Engineer: The target is an S-protein homolog from Saponaria officinalis: MCTITLKYLLIIALLANFSEAFHWPSRSKVNISITNTFYHPNTNLTVNCKSKHKDLNIHVIPNGETYEFTVKNRIWGSTFYYCRFSFDDKSYNFKVYNQKTDKGLCLGHCRWEMTEEYPFLITYNDRGERYGHFFYWDEFESDIRRILNS

The starting design is a 63-residue minibinder: MKKRTIKDEDGNTIEAYFRVEAYRDDDGNKRYVVIMRPENDDLSDSQLTYVYRQAAKLIREEE

This is the structural model for those sequences.
């Protein structure tokens, strides 16, 4: 009885150590944050972010507030997220994450600050300088349409 | 990088240190970036956004 019980305890301990000694590959995470930085304080920013397989539903972002979600990079292939933005009588489809082009730029956190005229991607360098990379609201429309139709 | 004085849309004076740089990305598209020093950390989020708007307006007028 003691010999059998000891064998099972050793097997369990070996299995526990084996499980803790191996770290399965995990997909790295990226936080996407979208802040409504409109200077017209009564303008809400409506957003609906999607990937090929996920729809994160509609969210309304009041002035000065932030909507965040986490995505995972693919080990094989590229994670791609776009959002439909609506404010006033305007609507745009805009790419907020493409792993292939943005992983090295965002470094785990893609910080979008949206204004009425331009989206800004916010990054920081080693000296703490704040970079505002501005884009045009409509520059990704045809690329997103092609991706969705292919 | 030089100190710039700008007015917000309410007429208040904002003092900020920033520069604008142009570059071409990997696809050959011309991009602009507004670069701010950490000394601007006492600006509110709305004041920072207004600096970005003024910089973008200047870039647009030069295009």
């Amino acid at each position: 009885m003691c010999t059998i019980t000891l064998k099972y305890l050793l097997i369990i301990a070996l299995l526990a150590n084996f499980s803790e000694a191996f770290h399965w590959p995990s997909r790295s995470k990226v936080n996407i944050s979208i802040t409504n930085t409109f200077y017209h304080p009564n303008t809400n920013l409506t957003v609906n972010c999607k990937s090929k397989h996920k729809d994160l539903n509609i969210h309304v972002i009041p002035n000065g507030e932030t909507y965040e979600f986490t995505v995972k990079n693919r080990i094989w292939g590229s994670t791609f997220y776009y959002c439909r933005f609506s404010f006033d009588d305007k609507s745009y489809n805009f790419k907020v994450y493409n792993q292939k082009t943005d992983k090295g730029l965002c470094l785990g956190h893609c910080r979008w600050e949206m204004t009425e005229e331009y989206p800004f991607l916010i990054t920081y360098n080693d000296r703490g300088e704040r970079y505002g990379h501005f884009f045009y609201w409509d520059e990704f429309e045809s690329d997103i349409r092609r991706i969705l139709n292919s | 990088m030089k100190k710039r004085t700008i007015k917000d849309e309410d007429g208040n004076t904002i003092e900020a240190y920033f520069r604008v740089e142009a570059y071409r990305d990997d696809d050959g598209n011309k991009r602009y970036v507004v670069i701010m020093r950490p000394e601007n950390d006492d600006l509110s989020d709305s004041q920072l956004t207004y600096v970005y708007r003024q910089a973008a307006k200047l870039i647009r007028e030069e295009e």

How does it sit?

Analyst: Its third strand pairs with a target strand, with binder Y32, V34 and M36 making backbone hydrogen bonds to target F134, G132 and R130. Its second helix lies against target T37, Y39, Y118 and F120. The structures and binding effects here are all model predictions, and experiments might disagree.

Engineer: The first step is Y32G/Y52L. What do those tyrosines touch?

Analyst: Binder Y32 packs against target F134, while Y52, on the second helix, meets target F120, I122 and G132 and hydrogen-bonds to R130. The pair is predicted to impair binding. No reliable pose emerges, perhaps because glycine loosens the strand or leucine cannot hydrogen-bond.

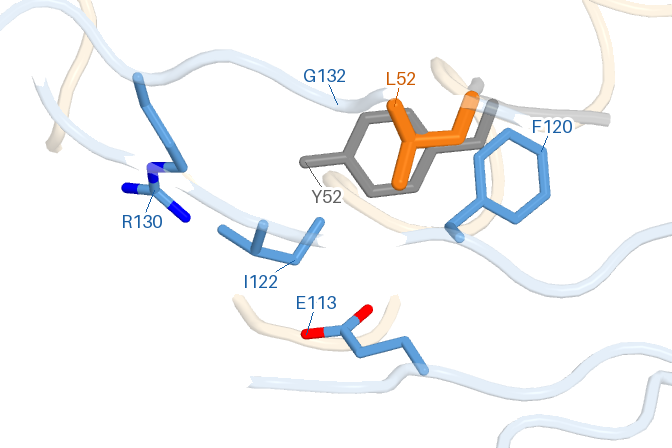
Y52L near target F120, I122 and R130, with the old side chain gray, the new one orange and target residues blue. Each close-up shows one of several predicted models, with close polar atoms joined by dashes; the discussion ignores those that don't recur across predictions.

Engineer: What about I35M/Y52R?

Analyst: Binder I35, on the pairing strand, rests on target E129 and Y131, and Y52 again gives up its ring. This scores below the starting design, still our template. The binder's placement is uncertain, and either mutation could be responsible.

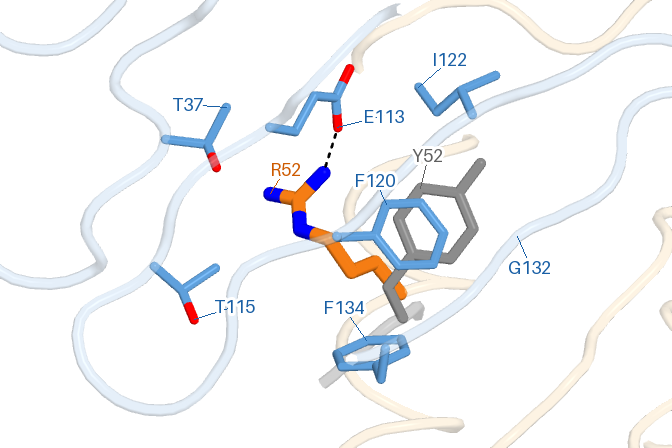
Y52R beside target E113, F120 and I122.

Engineer: And R31E/Y32F?

Analyst: Binder R31 lies on target F135 and forms a salt bridge with E139, while Y32 loses only its hydroxyl. Predicted affinity is far lower. There is no dependable pose, but a glutamate facing target E139 would plausibly be repelled.

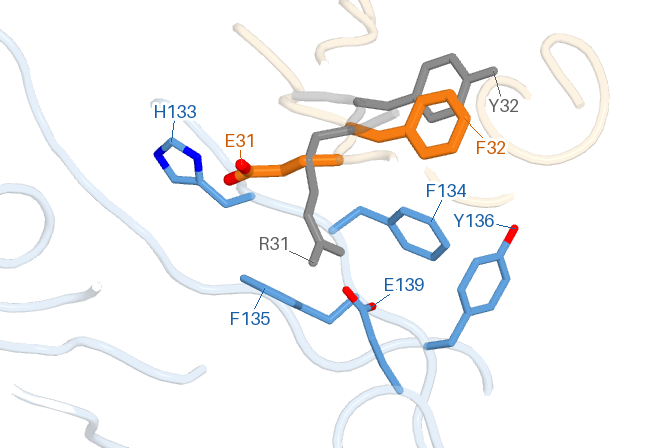
R31E/Y32F near target F134, F135 and E139.

Engineer: How does Y32L/R37H fare?

Analyst: It replaces the ring against target F134 and a loop arginine that only grazes target E129. The change is expected to hurt. With the docking unresolved, I can only suggest that leucine suits this strand position less well than tyrosine.

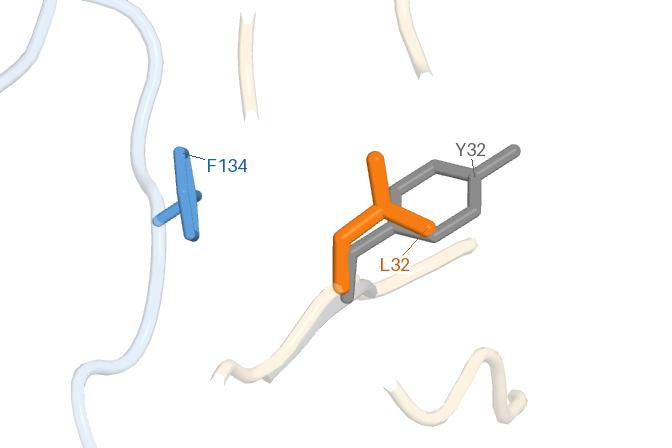
Y32L beside target F134.

Engineer: Next is A56L/R60L, on the second helix.

Analyst: Binder A56 packs against target Y118, and R60 hydrogen-bonds to it. The result scores about level with the template, which stays. L56 reaches target F134 as well as Y118, but L60 has no lasting contact, and binder R53 loses its salt bridge to target E116. Gains and losses may cancel.

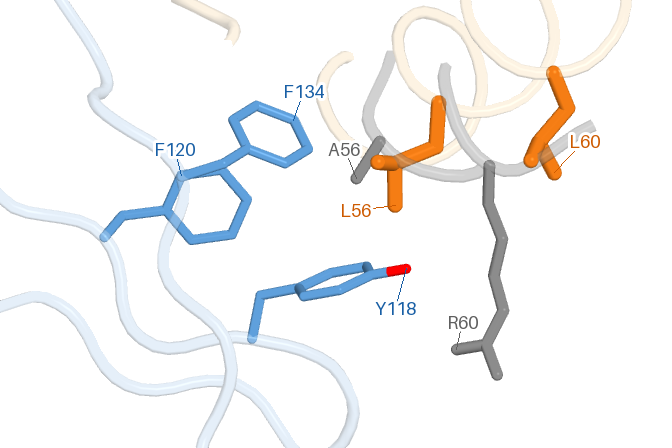
A56L/R60L near target Y118, F120 and F134.

Engineer: What happens with E9M/R31S?

Analyst: Binder E9, in a loop, just brushes target Y39, and R31 is the partner of target F135 and E139. The pair is predicted to impair binding severely. No clear pose results, though serine is presumably too short to replace arginine's contacts, and it lacks the charge.

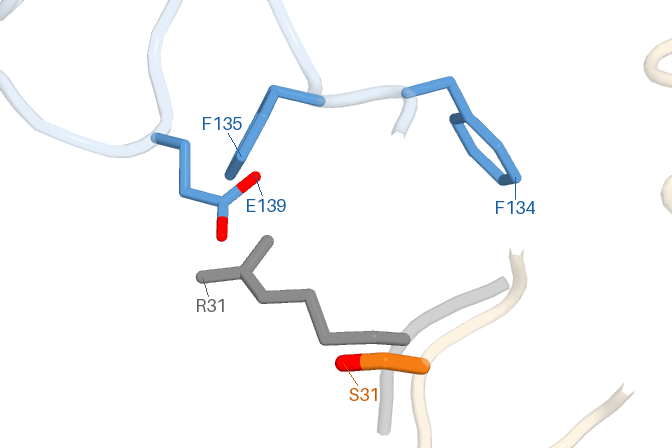
R31S near target F134, F135 and E139.

Engineer: And R31N/Y52W?

Analyst: This swaps that same arginine and enlarges the ring against target F120 and I122. Predicted affinity is lower. The complex is poorly defined, so a lost salt bridge and crowding by tryptophan both remain possible causes.

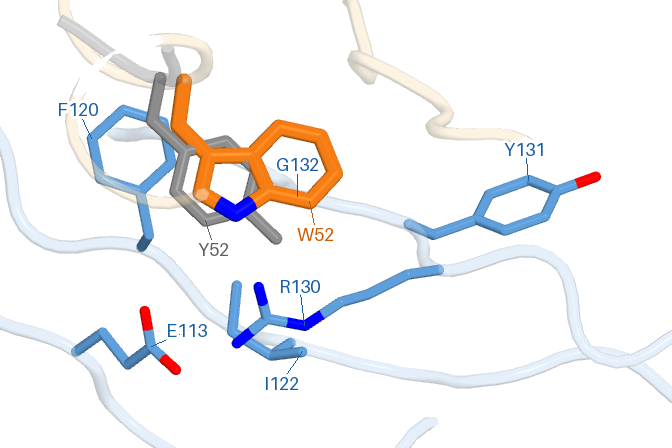
Y52W among target F120, I122 and R130.

Engineer: What does E9D/V34I do?

Analyst: It shortens the acid near target Y39 and enlarges the valine whose backbone bonds to target G132. Predicted binding is essentially unchanged, so neither mutation is kept. D9 still only skims Y39. I34 keeps the backbone bond and reaches target F120, but contacts lost by binder V33 and R53 may offset that.

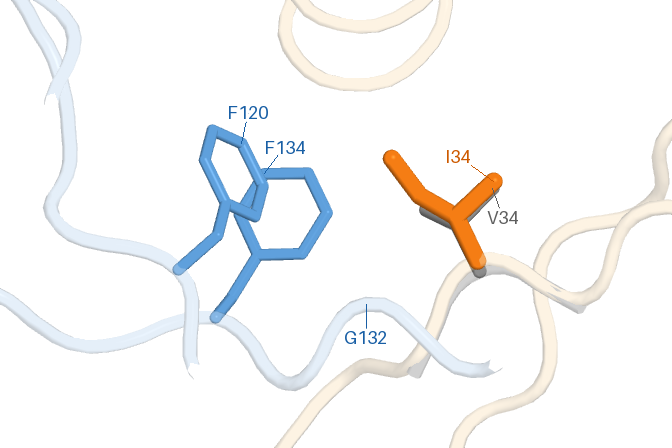
V34I near target F120, G132 and F134.

Engineer: Now E9R/T49S.

Analyst: The loop charge by target Y39 reverses, and binder T49, which rests on target T37, loses a methyl group. The modelled interface improves greatly, and this becomes the template. R9 packs against target P41, S49 stays on T37, and binder Y52 now hydrogen-bonds to target E113, although R19 loses its salt bridge to target E129. Arginine's reach may anchor the loop, or serine may let the helix settle; the step cannot separate them.

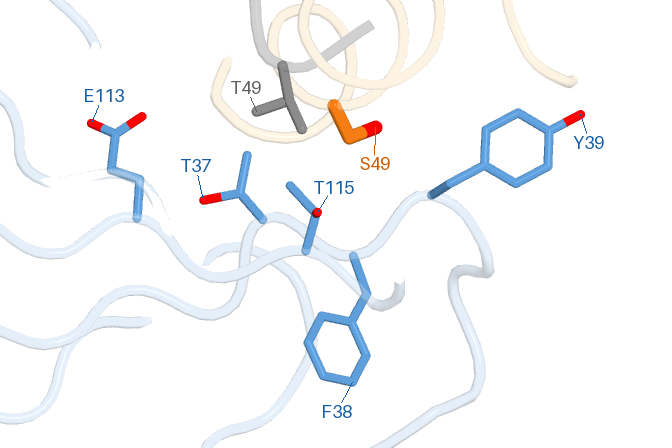
T49S near target T37, Y39 and E113.

Engineer: From there, R31K/K57R?

Analyst: Binder R31 still pairs with target E139, while K57, on the second helix, has no persistent target contact. This scores below the template. K31 keeps the salt bridge and R57 gains no steady contact, so the contacts leave the drop unexplained.

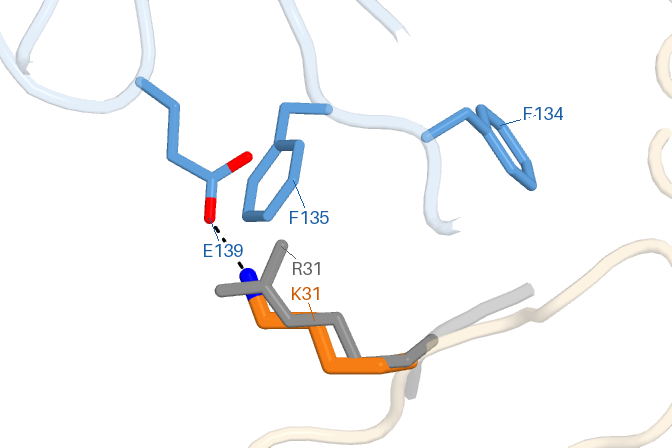
R31K near target F135 and E139.

Engineer: What about Y32W/Y52K?

Analyst: Binder Y32 lies against target F134. In this template, Y52 packs on target T37, E113, T115 and F120, besides hydrogen-bonding to E113. The pair is expected to help, and both mutations join the template.

W32 keeps the backbone bond to F134 but not the packing. K52 forms a salt bridge with E113, hydrogen-bonds to T37 and lies along F120, though near the like-charged target R130. Binder Y23 also engages target H133. Lysine's greasy stem and charged tip seem to suit this mixed patch, but tryptophan may share the credit. Charge is no guarantee, since arginine here scored poorly with I35M on the earlier template.

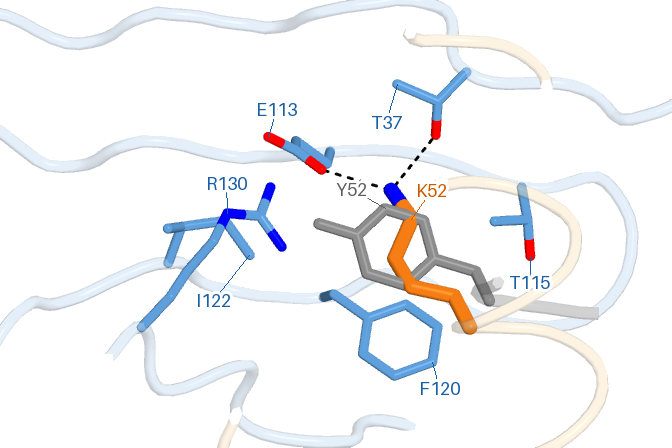
Y52K among target T37, E113, F120 and R130.

Engineer: Next comes S49I/K52L.

Analyst: Binder S49 now hydrogen-bonds to the backbone of target T37 and touches Y39, and K52 holds the bridge to target E113. The modelled interface deteriorates sharply. No trustworthy pose remains, possibly because neither hydrophobic side chain can make those polar bonds.

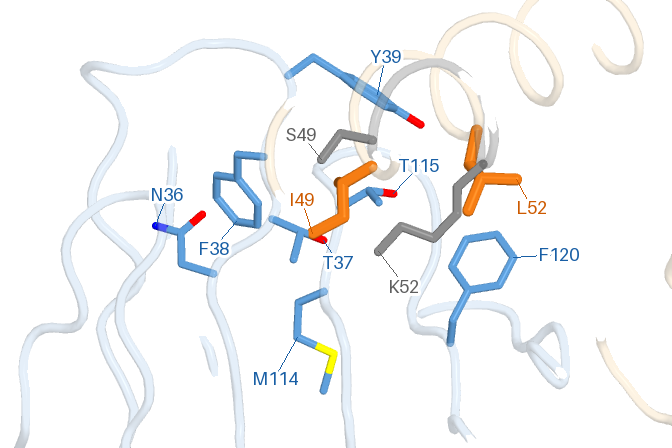
S49I/K52L laid onto the template's pose, near target T37, Y39 and F120.

Engineer: And K52L/R53H?

Analyst: The same lysine goes, along with its helix neighbour, which packs against target Y39. Predicted affinity is much lower, and the binder has no settled placement. The recurrence of L52 casts suspicion on it, although it never appears alone.

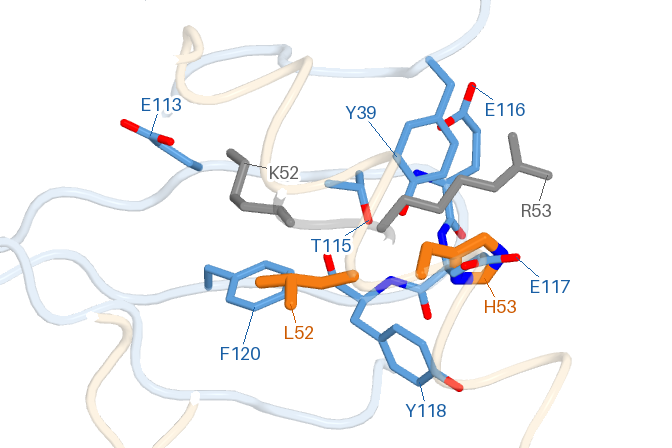
K52L/R53H laid onto the template's pose, near target Y39, E113 and F120.

Engineer: How about R9S/D41E?

Analyst: Binder R9 now hydrogen-bonds to the backbone of target Y39 and lies on P41, while D41, on the binder's first helix, makes no regular contact. The change is expected to hurt. S9 touches Y39 but loses both the bond and P41, and E41 merely brushes target Y124. Binder R60 also trades target Y118 for E117. The shorter reach at position 9 is a likely cause.

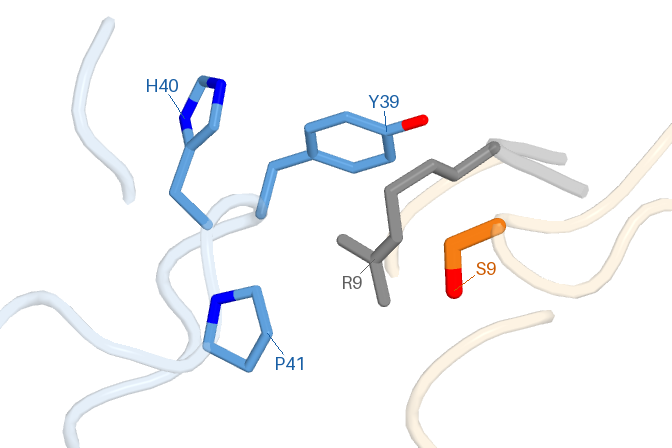
R9S beside target Y39, H40 and P41.

Engineer: What of I35F/R53V?

Analyst: Binder I35 sits on target E129 and Y131, and R53 on target Y39. This scores far below the template. F35 adds target R130, and V53 adds T115, E117 and Y118, yet binder R31 and W32 both lose hydrogen bonds to the backbone of target F134. The extra packing may come at the cost of strand pairing.

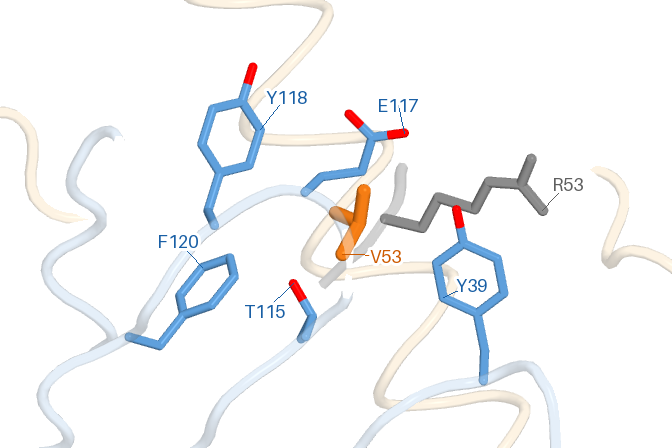
R53V near target Y39, T115, E117 and Y118.

Engineer: And P38L/E63R?

Analyst: Binder P38, on the first helix, fits against target G128 and E129, and the terminal E63 hydrogen-bonds to target Y136. The pair is predicted to impair binding greatly. Without a credible pose, either the loss of proline's compact, rigid shape or the charge reversal could account for it.

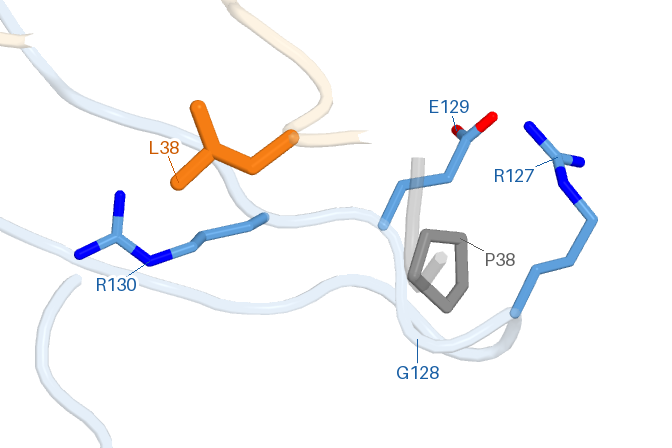
P38L laid onto the template's pose, near target G128 and E129.

Engineer: Which design comes out best overall?

Analyst: The one carrying E9R/Y32W/T49S/Y52K, which has a confidently modelled interface and far higher predicted affinity than the start: MKKRTIKDRDGNTIEAYFRVEAYRDDDGNKRWVVIMRPENDDLSDSQLSYVKRQAAKLIREEE

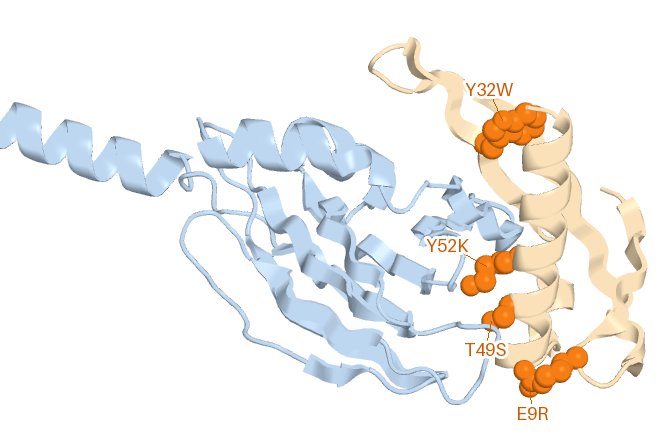
The final complex, target pale blue and binder pale orange, with side chains that differ from the start as orange spheres.

Engineer: So what does this target want from a binder?

Analyst: The predictions favor an intact strand pairing, with binder positions 32, 34 and 36 bonded to target F134, G132 and R130. Alongside it, V33, I35 and P38 cover the target from G128 to H133. Position 31 does best as arginine, facing target F135 and E139, and position 32 as tryptophan or tyrosine.

On the second helix, they favor a small polar serine at 49 by target T37, lysine at 52 between target E113 and F120, and arginine at 53 against target Y39. In the loop, a long arginine at 9 reaches target Y39 and P41. Positions 34, 56 and 60 appear more tolerant.

They argue against acidic or short side chains at 31, leucine at 52, and added packing that costs backbone hydrogen bonds. Because every mutation came with a partner, each single-position preference remains an inference.